A tyrosine sits in the middle of this binding site, on a helical face rich in acidic side chains. It belongs to the target, the nucleoid occlusion factor SlmA from Ruegeria, and the binder facing it is a 63-residue miniprotein. However plausible they look, all the structures and binding effects here are computed predictions, not measurements.

Target sequence: MRDAEKSLPLPRYDRERWLETALNVLATEGGARLRIDSLVKNLGVTKGSFYHHFKNRDEFVRALIDYWSKEFTESVINDVNTSEASASERLLSLTQYVESEGLDQFDIAFRSWAAQDAVVAEALKEVDRRRYEFVKGVFEAIGFEGAELEMRVRLFLVFVSARRSVYTPQSAYDSASETLLRHEFLTQKR

Starting binder: DEDEDEEEDLALQRRIIREVVAMGGTGYTRLAQIRILKDFLRRTDGYSRDEARAIARAVDAAQ

Modelled complex:
Amino acid sequence: MRDAEKSLPLPRYDRERWLETALNVLATEGGARLRIDSLVKNLGVTKGSFYHHFKNRDEFVRALIDYWSKEFTESVINDVNTSEASASERLLSLTQYVESEGLDQFDIAFRSWAAQDAVVAEALKEVDRRRYEFVKGVFEAIGFEGAELEMRVRLFLVFVSARRSVYTPQSAYDSASETLLRHEFLTQKR
Amino acid sequence: DEDEDEEEDLALQRRIIREVVAMGGTGYTRLAQIRILKDFLRRTDGYSRDEARAIARAVDAAQ
């Protein structure tokens, strides 16, 4: 029994684990490092175990984007939509979750990769469309309309998806306080 | 070894409670706390999606 366990090193990684690892590699090393050889080396497994889950690189890339979209867009939208919280509290919750989890690192990495890969660029456009419509609906429910609605939605989306792509000095204020201040600024009716 | 499993479960529960309390002290909304907790359970402690959801809902109901 012990020898059988040791002589049959099964891929401990299901499809989801592969995609989680790839997200971390993308965020820390960039899209160029998302090569099959690099991923199998990182995981300590074989190319055979990769092809057990994915036919080829194109399928893997699409699966990665779908996983990222599902985990960090669709699932979040569902949680917000089934909440009884006010529209303002829903928006704040979204911001706090995104910032606490550092999700902008994935957005920044995907956008950098999309600049050099047409498959990634097309898929990212669909993610952007889904996010825009959702956030627009939340700002509408808070009470904004017209050009002011569009402006606030764009400011929100750019900030939450790319805030660390621009260097800023370390703040004298804690992150939670700055998030609340920005939330009030973005949701204050004039 | 049920005792060892029970002690690990209690230790995990204490960690979960500390995380939720800490987030509340920084002005995090309840919705944000619960979403962050679900991710923590899945990513750090290896719970399934269904298990993490059930635990997070139980924590939410207790608050």
């Amino acid at each position: 029994m012990r020898d059988a366990e040791k002589s049959l090193p099964l891929p401990r990684y299901d499809r989801e684990r592969w995609l989680e690892t790839a997200l971390n590699v993308l965020a820390t090393e960039g899209g160029a490092r998302l090569r099959i050889d690099s991923l199998v080396k990182n995981l300590g497994v074989t190319k055979g175990s990769f092809y057990h889950h994915f036919k080829n690189r194109d399928e893997f890339v699409r699966a990665l984007i779908d996983y990222w979209s599902k985990e960090f867009t669709e699932s979040v939208i569902n949680d917000v939509n089934t909440s009884e919280a006010s529209a303002s509290e829903r928006l704040l919750s979204l911001t706090q979750y995104v910032e606490s989890e550092g999700l902008d690192q994935f957005d920044i990495a995907f956008r950098s990769w999309a600049a050099q890969d047409a498959v990634v660029a097309e898929a990212l456009k669909e993610v952007d469309r889904r996010r825009y419509e959702f956030v627009k609906g939340v700002f509408e429910a808070i009470g904004f309309e017209g050009a002011e609605l569009e402006m606030r939605v764009r400011l929100f989306l750019v900030f939450v998806s790319a805030r660390r792509s621009v260097y800023t000095p370390q703040s004298a204020y804690d992150s939670a306080s700055e998030t609340l201040l920005r939330h009030e600024f973005l949701t204050q009716k004039r | 070894d049920e005792d060892e499993d029970e002690e690990e479960d209690l230790a995990l529960q204490r960690r979960i409670i500390r995380e939720v309390v800490a987030m509340g002290g920084t002005g995090y909304t309840r919705l944000a706390q619960i979403r962050i907790l679900k991710d923590f359970l899945r990513r750090t402690d290896g719970y399934s999606r269904d298990e993490a959801r059930a635990i997070a809902r139980a924590v939410d109901a207790a608050q």

That tyrosine is the target's Tyr97, contacted by Arg35, Ile36 and Asp39 on the binder's second helix. The loop before this helix lies against target Gln96. Each trial makes one substitution in the running best, which at first is the starting binder.

## Trial 1: R35L

Is R35L likely to strengthen binding?

Prediction: No, it probably weakens it. Binder Arg35 forms a salt bridge with target Asp79 and hydrogen bonds with Ser75, Tyr97 and the backbone of Glu71. A leucine side chain can make none of these, and the variant has no reliable bound arrangement. The starting binder, which stays the running best, may depend on these polar links to hold its place.

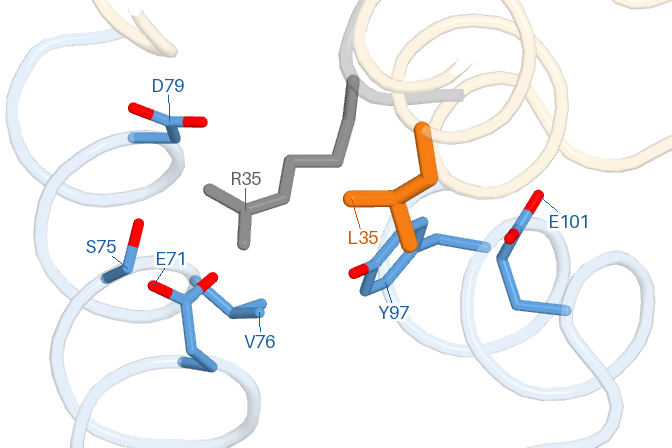
R35L overlaid on the earlier design's pose, with the old side chain gray, the new one orange, and target residues including Ser75, Asp79 and Tyr97 blue. Dashes in these pictures mark polar contacts in a single prediction; the text goes by what most predictions agree on, which may be fewer bonds.

## Trial 2: L31V

Is the L31V variant a poorer binder of the target than the running best?

Prediction: No, it is an equivalent binder. Leu31, early in the binder's second helix, rests against target Val80, Ser83 and Ser93. The shorter valine keeps Val80 and Ser93 but misses Ser83, while binder Thr29 loses touch with target Glu89. The remaining packing apparently suffices, but without a gain Leu31 stays.

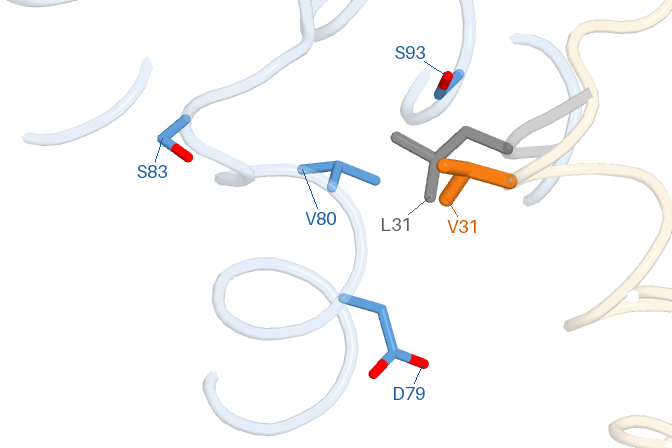
L31V beside target Val80, Ser83 and Ser93.

## Trial 3: Y28R

Does Y28R reduce the binder's affinity for the target?

Prediction: Yes, affinity seems to decrease. Tyr28, in the binder's loop, lies against target Gln96 and Ser100. With arginine there, the binder cannot be placed with confidence. A flexible, charged chain may be a poor replacement for the flat ring, and Tyr28 is kept.

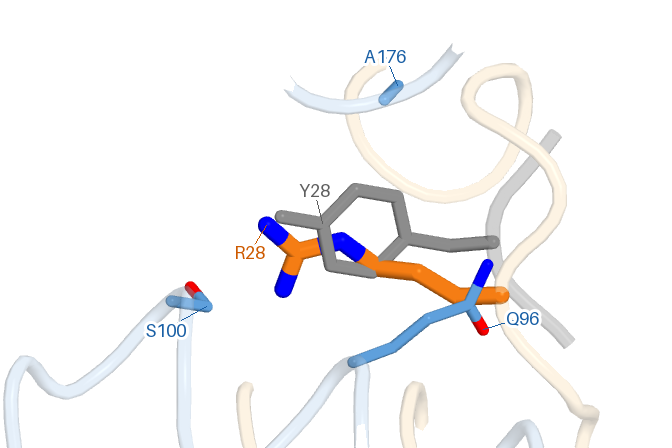
Y28R overlaid on the earlier design's pose, near target Gln96, Ser100 and Ala176.

## Trial 4: R35F

Is R35F likely to tighten binding?

Prediction: No, it probably loosens it. Phenylalanine could in principle pack against target Val76 and Tyr97, as binder Arg35 does, but no convincing complex emerges. Like leucine, it lacks the charge and hydrogen bonding that this version of the binder appears to need. The running best is unchanged.

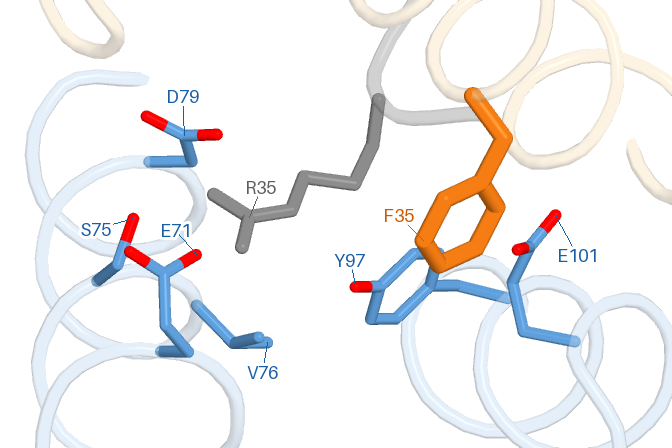
R35F overlaid on the earlier design's pose, near target Val76, Asp79 and Tyr97.

## Trial 5: A32T

Is the A32T variant a poorer binder than the running best?

Prediction: Yes, a poorer binder. Ala32, on the binder's second helix, sets its methyl group against target Ser93. The threonine variant finds no dependable fit, perhaps because its branched side chain needs more room and is less comfortable in a helix. Ala32 stays.

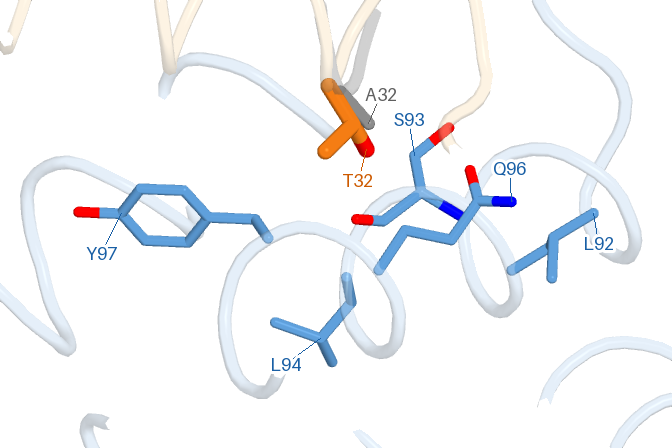
A32T overlaid on the earlier design's pose, near target Ser93, Gln96 and Tyr97.

## Trial 6: I36W

Does I36W lower affinity for the target?

Prediction: Yes, affinity seems to fall. Binder Ile36 nestles against target Tyr97 and Ser100 at the centre of the site. With tryptophan, the binder's placement becomes uncertain. The bulky double ring plausibly holds the helices apart, and Ile36 is retained.

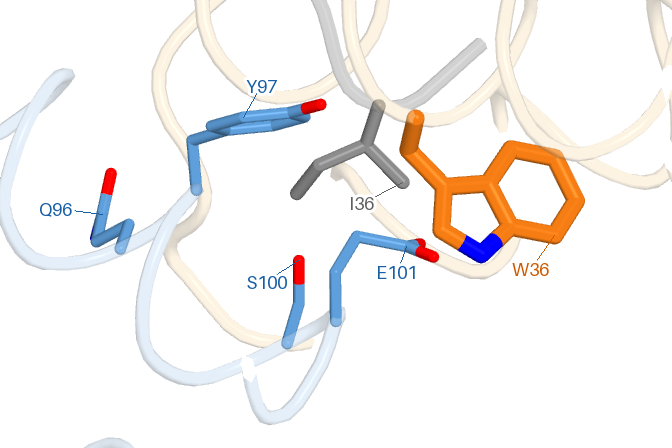
I36W beside target Tyr97, Ser100 and Glu101.

## Trial 7: L31M

Is L31M likely to strengthen binding?

Prediction: No, it probably weakens it. Methionine is hydrophobic too, yet the variant gives no trustworthy counterpart to leucine's packing on target Val80, Ser83 and Ser93. Since valine is tolerated, this patch may prefer a compact, branched side chain to a long, flexible one. The binder keeps Leu31.

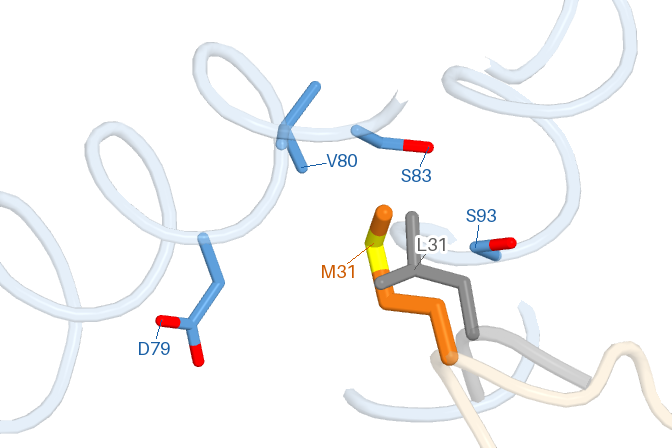
L31M beside target Val80, Ser83 and Ser93.

## Trial 8: D39N

Does D39N make a poorer binder than the running best?

Prediction: Yes, a poorer one. Binder Asp39 touches target Tyr97 and hydrogen bonds to it, but lies close to the like charge of Glu101. Asparagine should ease that repulsion, yet the variant has no well-defined position on the target. The contacts do not explain this result, and Asp39 remains.

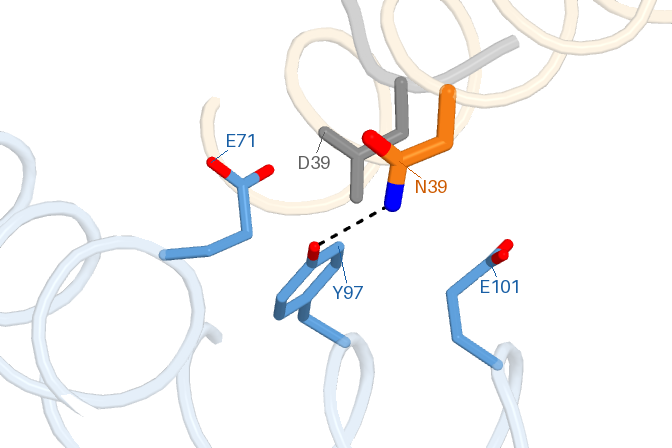
D39N beside target Glu71, Tyr97 and Glu101.

## Trial 9: F40R

Does F40R reduce the binder's affinity for the target?

Prediction: No, affinity seems to increase greatly. Phe40, on the binder's second helix, has no lasting contact with the target, whereas arginine forms a salt bridge with target Glu101. The unfavorable approach of binder Asp39 to that glutamate also disappears.

Elsewhere, binder Ile36 trades target Ser100 for Glu101, and binder Leu31 loses target Val80. Binder Arg42 gains a hydrogen bond to target Tyr67, and binder Asp45 a salt bridge to target Arg17. The likeliest source of the gain is the added positive partner for Glu101. F40R is carried forward into the running best.

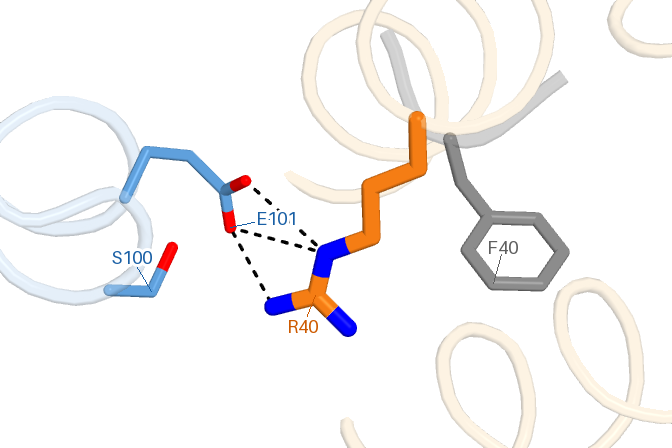
F40R beside target Ser100 and Glu101.

## Trial 10: D39R

Is D39R likely to strengthen binding?

Prediction: No, it is probably neutral. Arginine gives up aspartate's hydrogen bond to target Tyr97, but spreads over Phe72, Tyr97, Glu101 and Leu103 and forms a salt bridge with Glu101. Meanwhile, binder Arg35 loses its hydrogen bonds to target Tyr97 and the Glu71 backbone. Gains and losses appear to cancel, so Asp39 stays.

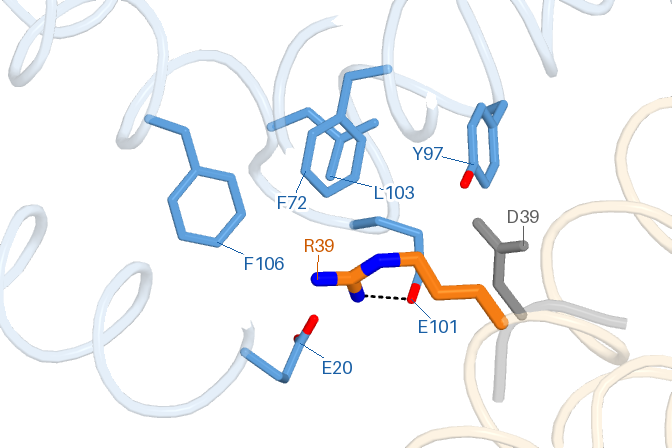
D39R beside target Phe72, Tyr97, Glu101 and Leu103.

## Trial 11: D39Y

Is the D39Y variant a poorer binder than the running best?

Prediction: No, the two are about equal. Tyrosine also covers target Phe72, Tyr97, Glu101 and Leu103, but target Tyr97 loses its hydrogen bonds from binder positions 35 and 39. Broader packing may only repay the lost polar contacts. The substitution is not adopted.

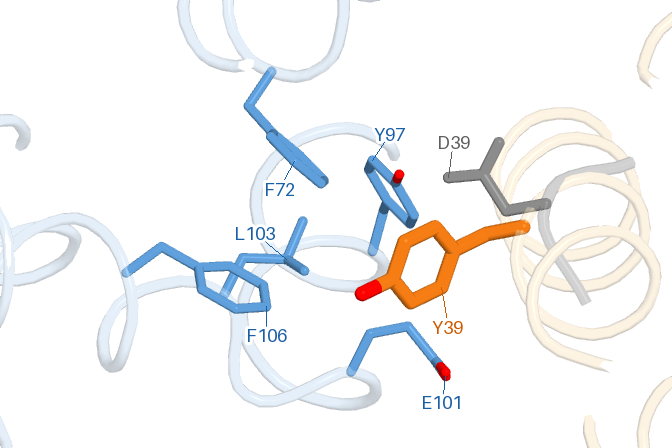
D39Y beside target Phe72, Tyr97, Glu101 and Leu103.

## Trial 12: D45I

Does D45I cost the binder affinity?

Prediction: No, affinity seems to increase. Asp45, late in the binder's second helix, forms a salt bridge with target Arg17, while isoleucine makes no consistent contact. Binder Arg43 gains a salt bridge with target Glu71, and binder Arg42 loses its links to target Glu20 and Tyr67.

These contacts alone do not account for the gain. Removing a negative charge may suit the acidic site, or the helix may settle differently. D45I joins F40R in the running best.

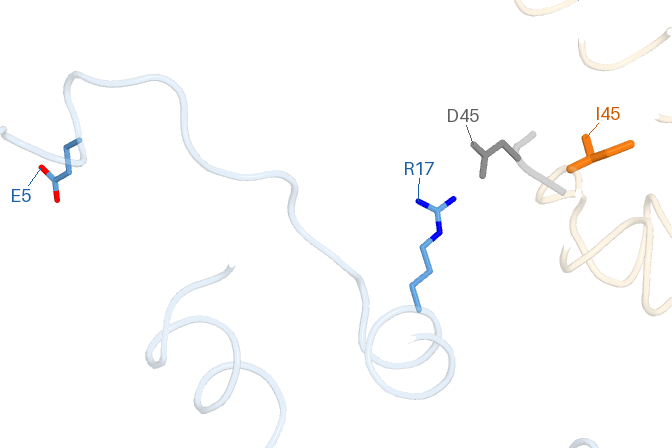
D45I shown with target Glu5 and Arg17.

## Trial 13: D39R

With Ile45 in the binder, is D39R likely to strengthen binding?

Prediction: No, it is probably neutral again. Arginine reaches across target Phe72, Tyr97 and Leu103 and pairs with Glu101. As before, aspartate's hydrogen bond to target Tyr97 goes, along with those from binder Arg35 to target Tyr97 and Glu71. The exchange looks even, and the running best stands.

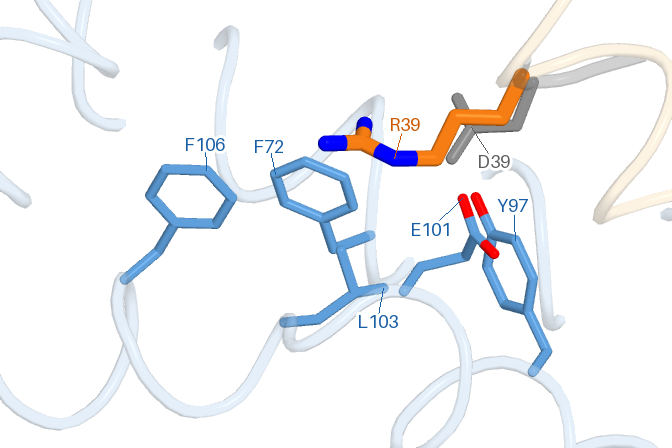
D39R among target Phe72, Tyr97, Glu101 and Leu103.

## Trial 14: I34F

Is the I34F variant a poorer binder than the running best?

Prediction: No, it is an equivalent binder. Ile34, on the binder's second helix, has no regular contact with the target, and phenylalanine only grazes target Asp79. Binder Leu31 and Ala32 pick up contacts with target Val80 and Gln96, respectively. Position 34 seems too peripheral for extra bulk to help, so Ile34 stays.

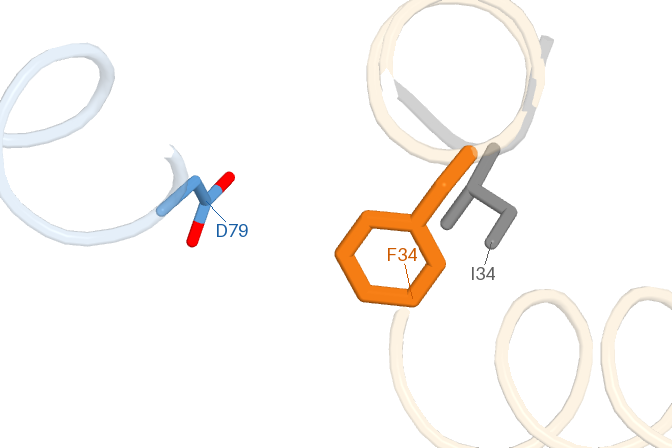
I34F beside target Asp79.

## Trial 15: R35L

In a binder carrying Arg40 and Ile45, does R35L reduce affinity?

Prediction: No, affinity seems to increase. Leucine gives up arginine's hydrogen bonds and salt bridge, and instead packs against target Asp79 and Tyr97. Binder Lys38 gains a hydrogen bond to target Ser75, while binder Leu31 and Ala32 meet target Val80 and Gln96. Binder Arg43 loses its salt bridge with target Glu71.

The same substitution is predicted to weaken the starting binder. One reading is that the Arg40 salt bridge now helps hold the helix in place, freeing position 35 for hydrophobic packing, although the roles of F40R and D45I in this reversal cannot be separated. R35L is carried forward.

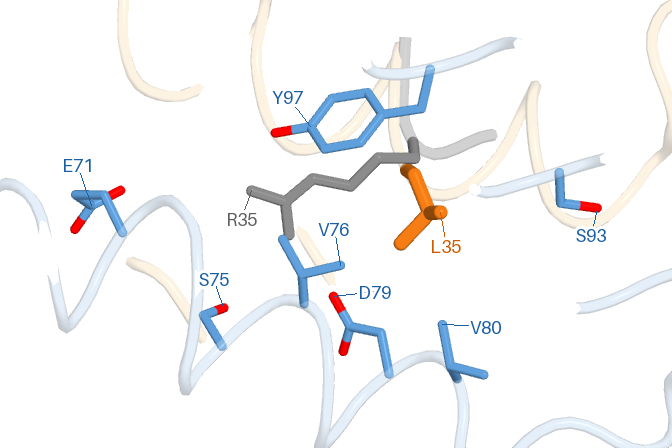
R35L beside target Ser75, Asp79 and Tyr97.

## Trial 16: D39Y

With Leu35 in the binder, is D39Y likely to strengthen binding?

Prediction: No, it probably makes little difference. Binder Asp39 hydrogen bonds to target Tyr97 and again sits near the negative Glu101. Tyrosine replaces both the bond and the repulsion with packing on target Phe72, Tyr97, Glu101 and Leu103, and binder Arg43 gains a hydrogen bond to target Asn24. With Arg35 already gone, disturbing it cannot be the whole reason larger residues bring no gain here. Asp39 is kept.

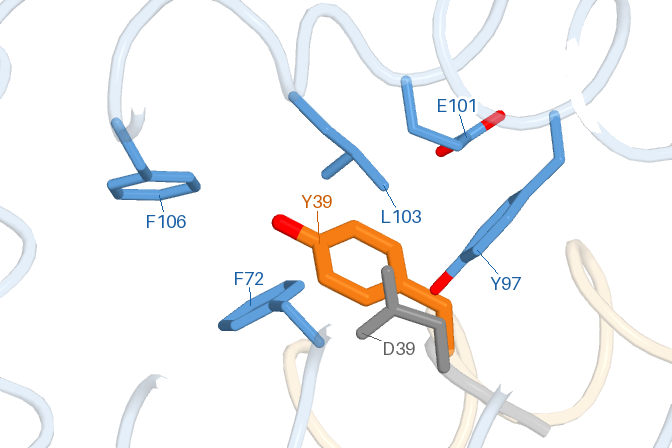
D39Y among target Phe72, Tyr97, Glu101 and Leu103.

## What the predictions favor

The best design overall carries R35L, F40R and D45I. It is predicted to bind far better than the starting binder, with a confidently modelled interface.

Final binder: DEDEDEEEDLALQRRIIREVVAMGGTGYTRLAQILILKDRLRRTIGYSRDEARAIARAVDAAQ

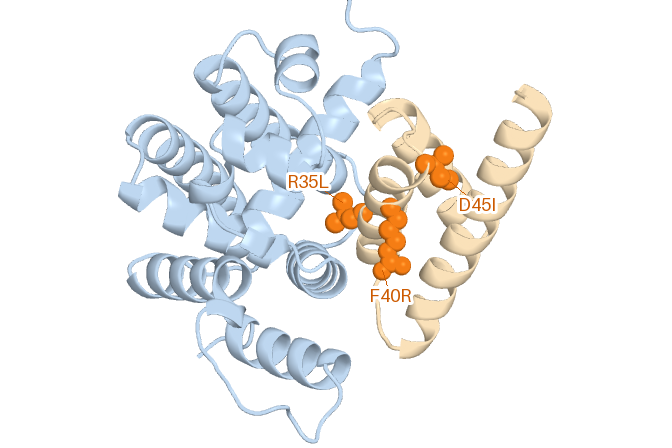
The whole final complex, with the target pale blue, the binder pale orange and the side chains that differ from the start as orange spheres.

The predictions favor a helix with a snug hydrophobic centre and positive charges around it. In the centre, binder Leu35 and Ile36 meet target Tyr97, a small Ala32 fits against target Ser93, and position 31 takes a branched leucine or valine. In the binder's loop, the Tyr28 ring and the backbone of Gly27 and Thr29 hold target Gln96.

Among the charges, the best supported is binder Arg40, paired with target Glu101. Binder Lys38 and Arg53 pair with target Asp79, while binder Arg42, Arg43 and Arg49 engage the target's Glu16, Glu20 and Glu71 patch. Binder position 45 fares better as isoleucine than aspartate, and position 39 gains nothing from exchanging aspartate for arginine or tyrosine.

At least in the starting binder, the predictions argue against arginine at 28, methionine at 31, threonine at 32, phenylalanine at 35, tryptophan at 36 and asparagine at 39. What position 35 needs depends on the rest of the design: arginine is favored at the start, and leucine once Arg40 and Ile45 are in place.